Researcher: The site is a largely greasy surface on GTP-dependent dephospho-CoA kinase from Thermoprotei, formed by helices, strands and loops. A 70-residue minibinder has to cover it without crowding it or burying unpaired polar groups.

The target is: MILSKLPQDLRKVIAKPHGLVIIDGHEFVTSVLYRFIHKGYEVIAVGDVVTSTCVKHGIKLKLGIVDFKTLRKEIGLLKLNELSMYFDKVLTIKNPAGYLSKEASLKLKELLEDTKSYLVIVDGEEDLLIMPALLYAPNNSLVIYGIPSLGVGMFLVNPEVKVIVKALVENFTTMLKLKIPKT

The starting binder is: MDISLEFLIEVLRFMMERVKKNEAPDDPELESLMKELDEIAAAKSGRIISVIILFGKFMEWMERLKKRKQ

A model of the two together, with the target as the first chain:
């Protein structure tokens, strides 16, 4: 009943690019994550709340991507010195608010290819870093993303999700080139 | 090259409007996708996740459209 097998429709959604599952509450998210981690999945957390929640529940993260702006405003979240103890390394990257920087994307690619775990502190906003996380994480990774007022989003990283994200980036790049006059 | 979320939404709108004009002017699935994009544009949170999901639906619909015209 409570620990029932994933519904067939939900399994199909997870296996296809429509596989975003919105999960309310940290307790349910933790139970879902444990089942995937038991199967060998790595976990990438995007957001202050989801990162802190994961480490407080003993979930090992490949990356925790935070801006600490949320942490200063919310009770019960871990501070930098507490959070950093759960990762092999800590670093800061710049990603301007409302944008996904190419430099930040390539840095995330490097970190995802490394064997060490990282706490990534974002100077700016971390929201759009979900795109390089999905694109560059190994298949059978989980990307967990906090959605204010809606709960927690979870993506299963697979080839289909990567095709969608890659095509989205490529169409944006193509349209940007068409709109910018030659100077 | 930096990607703006607002411009990304505009690109999707342009792509859908172009397909509506040139390929599928009365397709109810396309009209539903365009309505969904309007709702995402007005949303206060979760927009990038919703954009990724919507684009996946649009790509799948585009593949079906392509097969119908071949």
């Amino acid at each position: 009943m409570i620990l029932s097998k994933l519904p067939q429709d939900l399994r199909k959604v997870i296996a296809k690019p429509h596989g975003l599952v919105i999960i309310d509450g940290h307790e349910f998210v933790t139970s879902v994550l444990y089942r995937f981690i038991h199967k060998g999945y790595e976990v990438i957390a995007v957001g202050d709340v989801v990162t802190s929640t994961c480490v407080k529940h003993g979930i090992k993260l490949k990356l925790g991507i935070v801006d600490f702006k949320t942490l200063r405003k919310e009770i019960g979240l871990l501070k930098l010195n507490e959070l950093s103890m759960y990762f092999d390394k800590v670093l800061t990257i710049k990603n301007p608010a409302g944008y996904l920087s190419k430099e930040a994307s390539l840095k995330l690619k490097e970190l995802l290819e490394d064997t060490k775990s990282y706490l990534v502190i974002v100077d700016g906003e971390e929201d759009l870093l979900i795109m390089p996380a999905l694109l560059y994480a190994p298949n059978n990774s989980l990307v967990i993303y906090g959605i204010p007022s809606l709960g927690v989003g979870m993506f299963l990283v697979n080839p289909e999700v990567k095709v969608i994200v890659k095509a989205l980036v490529e169409n944006f790049t193509t349209m940007l080139k068409l709109k910018i006059p030659k100077t | 090259m930096d990607i703006s979320l607002e411009f990304l939404i505009e690109v999707l709108r342009f792509m859908m409007e172009r397909v509506k004009k040139n390929e599928a002017p009365d397709d109810p699935e396309l009209e539903s996708l365009m309505k969904e994009l309007d709702e995402i544009a007005a949303a206060k949170s979760g927009r990038i996740i919703s954009v990724i999901i919507l684009f996946g639906k649009f790509m799948e619909w585009m593949e079906r459209l392509k097969k119908r015209k071949q």

Modeller: All structures and binding outcomes here are computed, not measured. Each candidate is compared with the parent, the best design so far.

Researcher: The binder's F7, in helix 1, rests on target F172 and L176. Does F7M tend to improve or spoil binding?

Modeller: It improves predicted binding and becomes the parent. M7 keeps F172 but leaves L176, while binder I48 gains target D127 and binder L12 loses target L168. The ring seems dispensable.

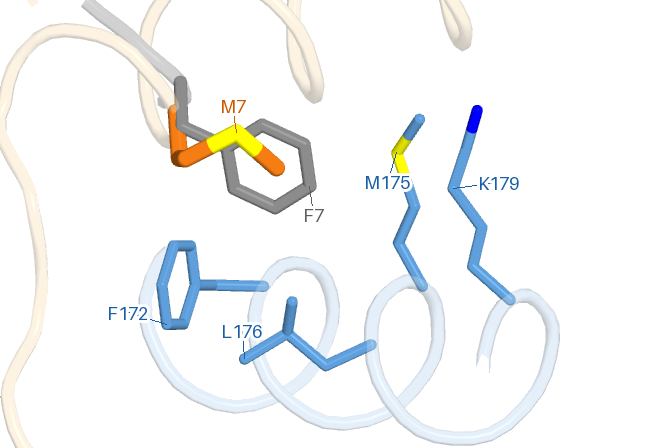
F7M beside target F172 and L176, with the old side chain gray, the new one orange and target residues blue. Here and below, any dashes link polar atoms that lie close in one sampled model; the text counts only contacts that most of the models share.

Researcher: Binder D2 hydrogen-bonds to the backbone of target K102. In helix 3, I49 meets target I130, Y145 and F155, and F55 meets A167 and L168. Would D2Y+I49L+F55W compromise the hold?

Modeller: Likely so: predicted binding is worse, with no reliable pose. The larger aromatics may fit poorly, but the edits cannot be separated.

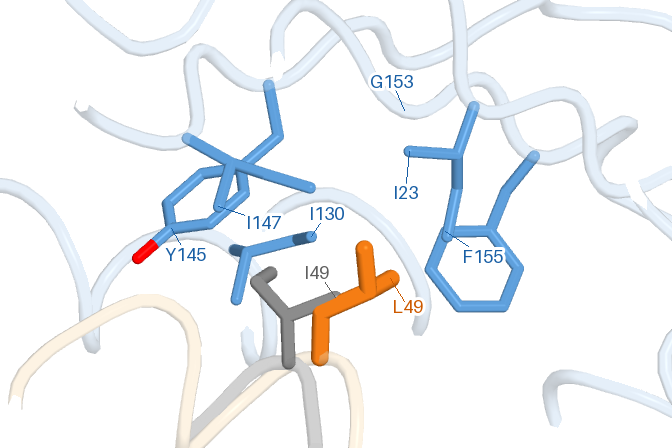
I49L with target I130, Y145 and F155.

Researcher: Binder I48 touches target D127, L128, I130 and M131. Would I48L bind better or worse?

Modeller: Worse, by prediction, and its placement is uncertain. Moving the side chain's branch may upset packing in this parent.

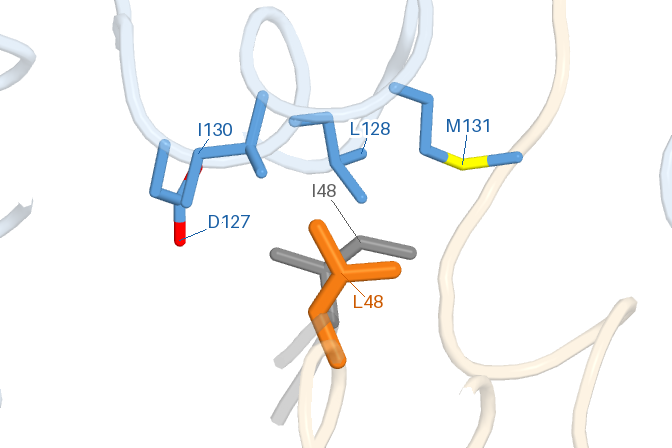
I48L with target D127, L128, I130 and M131.

Researcher: Binder L5 pairs its backbone with target G98 and touches L128. V11 meets target N171, F172 and M175, while G56 grazes H18 and I164. Does L5V+V11I+G56I outperform the parent?

Modeller: No, it is predicted to do far worse, without a dependable pose. Added bulk at 11 or 56 could hold the helices off the target.

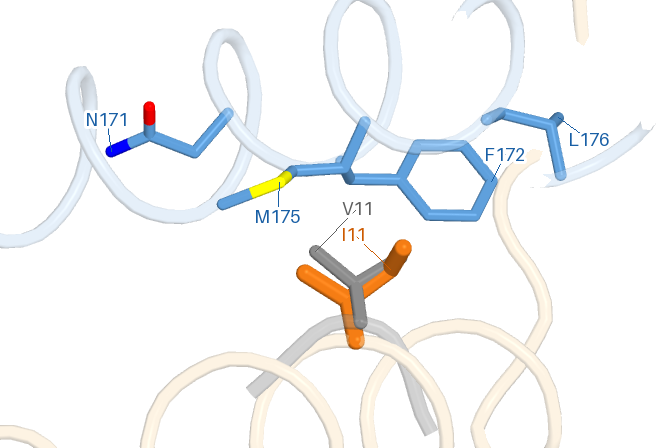
V11I with target N171, F172 and M175.

Researcher: Binder K57 only brushes target H18. I put it to you that L5H+F55L+K57L, which also alters the residues on target L128 and L168, impairs recognition. True?

Modeller: True, predicted recognition suffers, and no pose is trustworthy. A more polar residue at 5 or a missing ring at 55 could be responsible.

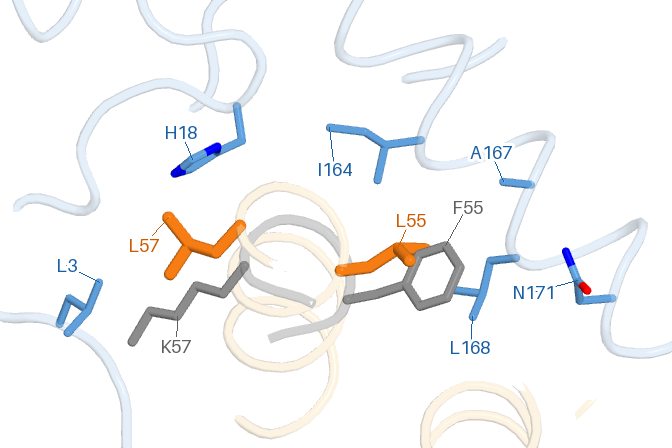
F55L+K57L near target H18, A167 and L168.

Researcher: Binder L5 sits by target G98 and L128, M7 on F172, and I49 on I130, Y145 and F155. Does L5I+M7G+I49P help or spoil binding?

Modeller: It helps greatly in the prediction and becomes the parent. I5 keeps the backbone bond, G7 hardly reaches F172, and P49 retains the isoleucine's partners. Binder E10 gains a salt bridge to target K179, while I52 reaches target V165 and I53 trades L20 for F155. Proline suits a helix's first turn, and smaller side chains may let the binder settle.

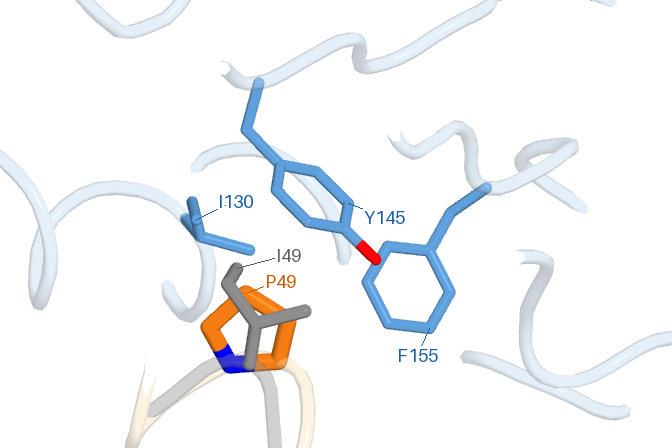
I49P with target I130, Y145 and F155.

Researcher: Binder E10 pairs with target K179, I52 touches F155 and V165, and I53 touches H18 and F155. Would E10K+I52F+I53M loosen the hold?

Modeller: Yes, the predicted hold is far weaker, and the pose shifts. The salt bridge goes, F52 reaches target L128, I130 and M131, and M53 moves to I147 and L150. Charge reversal and extra bulk are both plausible causes.

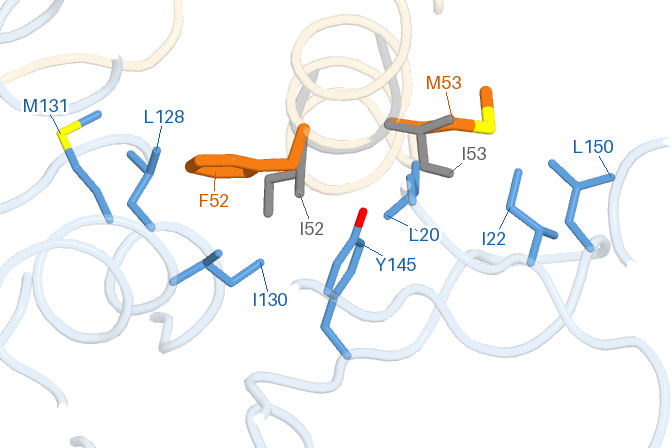
I52F+I53M near target L128, M131 and Y145, with the old binder laid onto the new pose.

Researcher: Is I53V alone, against target H18 and F155, better or worse?

Modeller: Worse in the model. Valine keeps both partners, so the contacts don't explain it, though a shorter side chain may fill the space less well.

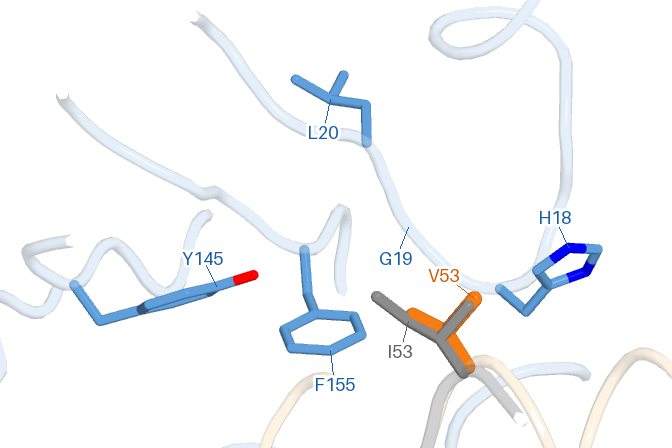
I53V with target H18 and F155.

Researcher: Binder M1, in the opening loop, skims target L100, K102 and T173. Does M1Q beat the parent?

Modeller: No, predicted binding is on par, so the parent stays. Q1 only skims L100 and K102, suggesting that neither residue contributes much here.

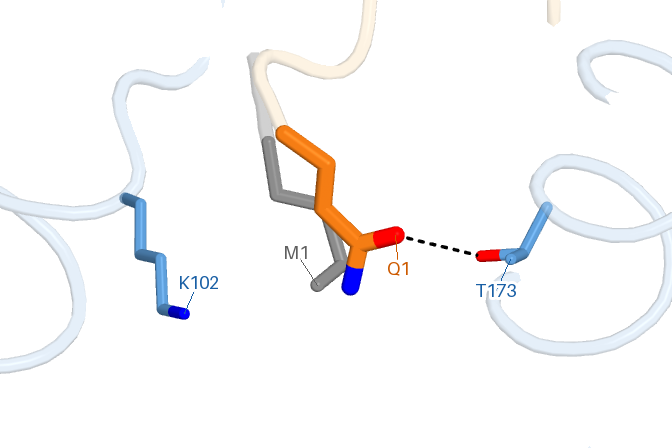
M1Q with target K102 and T173.

Researcher: Binder L12 grazes target L168, I52 meets F155 and V165, and I53 meets H18 and F155. Is it true that L12Y+I52N+I53V impairs recognition?

Modeller: True, and severely by prediction, with no convincing pose. I53V is already unfavorable alone, and asparagine probably adds the cost of an amide among greasy neighbors.

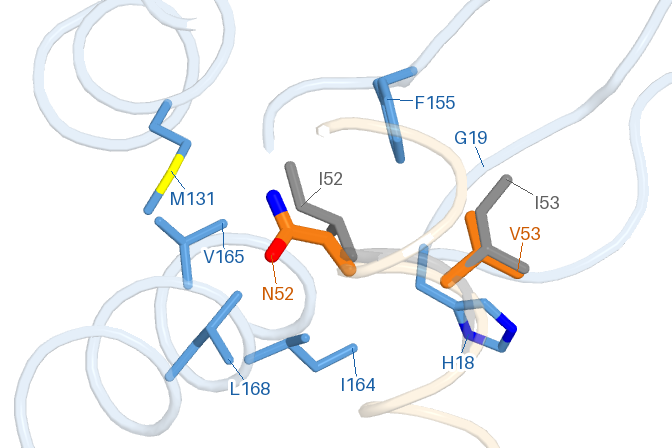
I52N+I53V near target F155 and V165, with the variant laid onto the earlier design's pose.

Researcher: Binder I5 packs against target G98 and bonds to its backbone. Does the reversion I5L improve or spoil binding?

Modeller: Neither, as modelled, and the parent keeps I5. The backbone bond survives. This suggests the earlier large gain owes more to M7G, I49P or both.

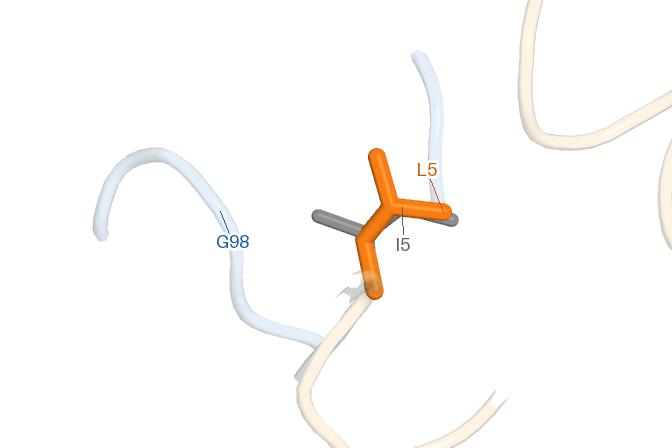
I5L with target G98.

Researcher: Binder M1 lies loosely near target T173, I48 touches D127 and L128, and M59 touches I164 and A167. Would M1Q+I48L+M59R compromise the hold?

Modeller: Unlikely; the predicted hold tightens, making this the parent. Q1 hydrogen-bonds to T173, L48 packs against target L128 and M131, and R59 makes only glancing contact. Binder I5 also reaches L128. Alone, M1Q is neutral and I48L is unfavorable in an earlier parent, so context seems to matter.

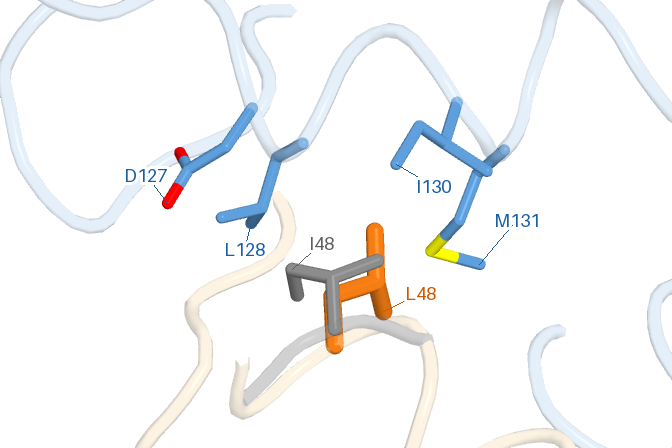
I48L with target D127, L128 and M131.

Researcher: Binder L8 sits among target M131, L168 and F172. E10 meets M175 and K179, and F55 covers I164, A167 and L168. Is L8A+E10F+F55W better or worse?

Modeller: Far worse by prediction, with no reliable pose. Alanine probably leaves a cavity, phenylalanine cannot form the salt bridge, and tryptophan may be too large.

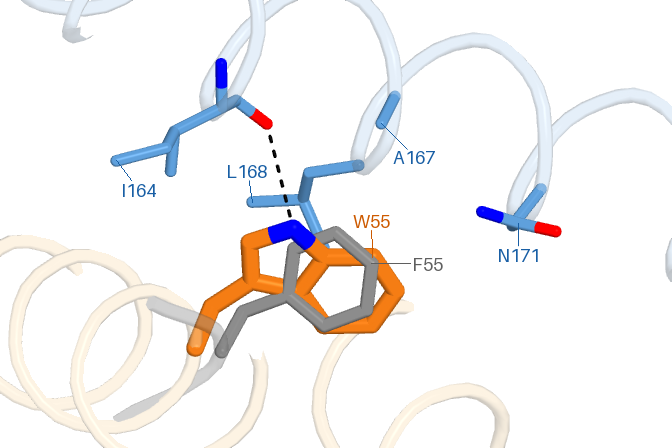
F55W with target I164, A167 and L168.

Researcher: Binder Q1 bonds to target T173, V51 grazes L168, and E60 has no lasting contact. Does Q1L+V51S+E60D outperform the parent?

Modeller: No, it underperforms in the model. L1 gives up the bond and rests on target K102, S51 loses touch, and binder L8 leaves target M131. A new hydrogen bond from D60 to target H18 apparently cannot compensate.

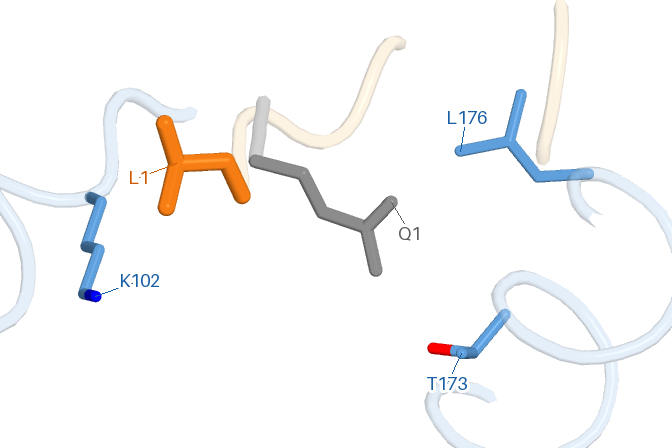
Q1L with target K102 and T173.

Researcher: Binder Q1 bonds to target T173, I5 touches G98 and L128, and E10 pairs with K179. Q1W+I5W+E10V would impair recognition: true?

Modeller: True, with a large predicted loss. W1 touches T173 without bonding, W5 keeps only its backbone bond, and V10 loses contact. Greasy bulk seems a poor substitute for matched polar partners.

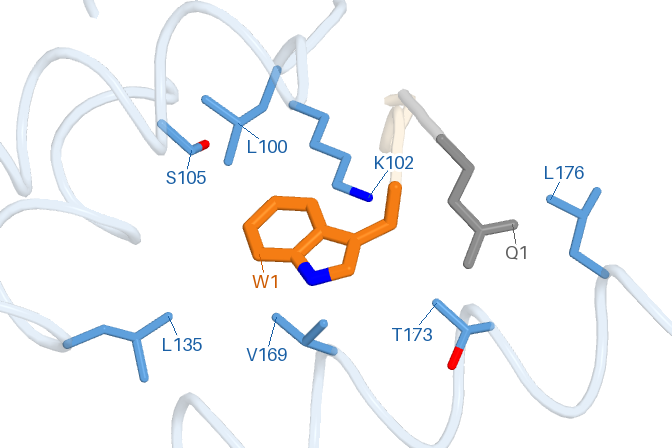
Q1W with target K102, T173 and L176.

Researcher: Binder D2 touches target S101 and bonds to K102's backbone, near the like-charged E103. I3 pairs backbones with L100 and touches V169 and F172, while R59 skims I164. Does D2E+I3L+R59N improve or spoil binding?

Modeller: It spoils predicted binding badly. E2 loses its bond and N59 loses contact. L3 keeps its partners and adds target M131, which binder L8 leaves. The loop may depend on exact side-chain length and branching.

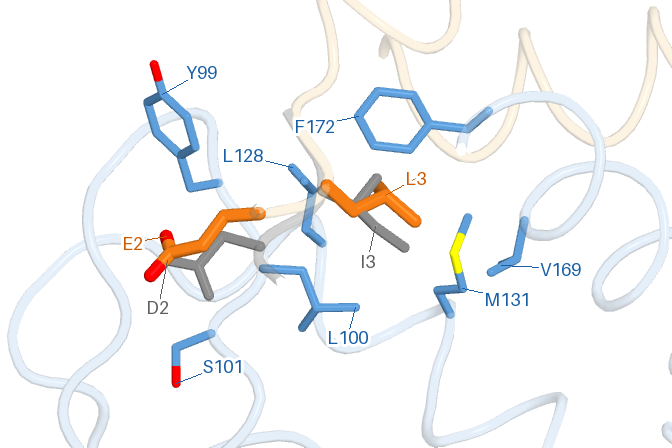
D2E+I3L with target L100, S101, M131 and F172.

Researcher: Binder F14 rests on target M175, I53 on L20 and F155, and F55 on I164, A167 and L168. Would F14Q+I53A+F55Y weaken the hold?

Modeller: Yes, the computed hold weakens. Q14 still touches M175 and Y55 adds a hydrogen bond to target N171, but A53 leaves F155 and binder E10 loses its salt bridge. Shortening 53 may again be costly.

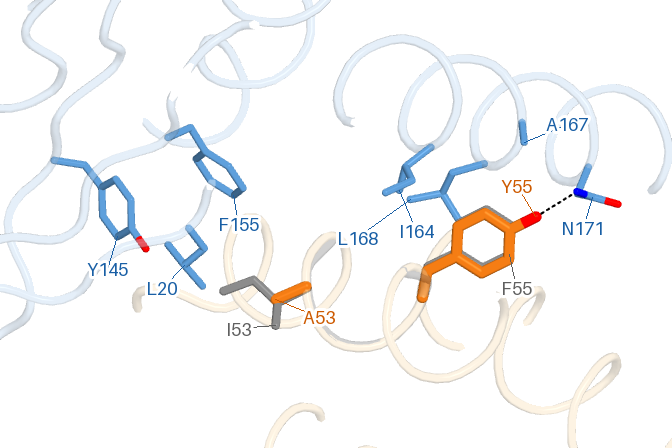
I53A+F55Y with target L20, F155 and N171.

Researcher: Binder D2 bonds to target K102, F14 rests on M175, and V51 grazes L168. Is D2E+F14V+V51P better or worse?

Modeller: Far worse, the prediction says, and the pose is uncertain. Proline further into helix 3 could break its backbone hydrogen bonding, though the other edits may contribute.

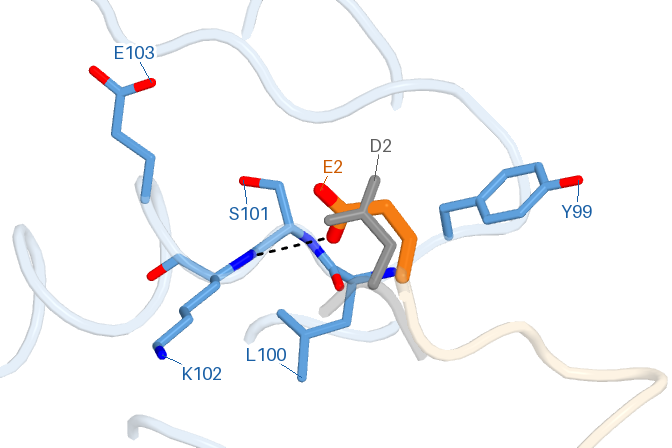
D2E with target S101, K102 and E103.

Researcher: Which design is best overall?

Modeller: The one carrying M1Q+L5I+F7G+I48L+I49P+M59R. It is predicted to bind far better than the start, with a confidently modelled interface.

Its sequence is: QDISIEGLIEVLRFMMERVKKNEAPDDPELESLMKELDEIAAAKSGRLPSVIILFGKFREWMERLKKRKQ

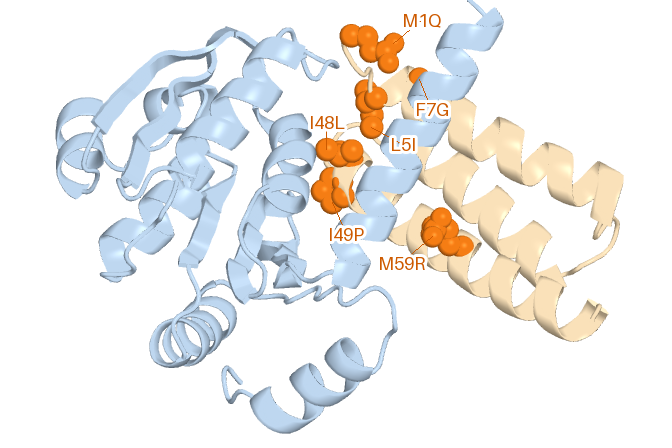
The final complex, with the target pale blue, the binder pale orange and side chains that differ from the start as orange spheres.

Researcher: What does this target want from a binder?

Modeller: The predictions favor an opening loop whose backbone at 3 and 5 pairs with target L100 and G98, with aspartate at 2 bonding to K102 and glutamine at 1 able to reach T173. In helix 1, they favor hydrophobic L8, V11 and F14 along target L168, F172 and M175, and an acid at 10 for K179. Position 7 needs no large side chain.

In helix 3, they favor proline at 49 and isoleucine at 52 and 53 around target F155, with phenylalanine at 55 over I164, A167 and L168. The choice of leucine or isoleucine at 48 appears to depend on context.

They disfavor shortening 53. Less certainly, since these edits come in groups, they argue against tryptophan at 5 or 55, glutamate at 2, polar or bulky residues at 52, proline at 51, and losing the acid at 10.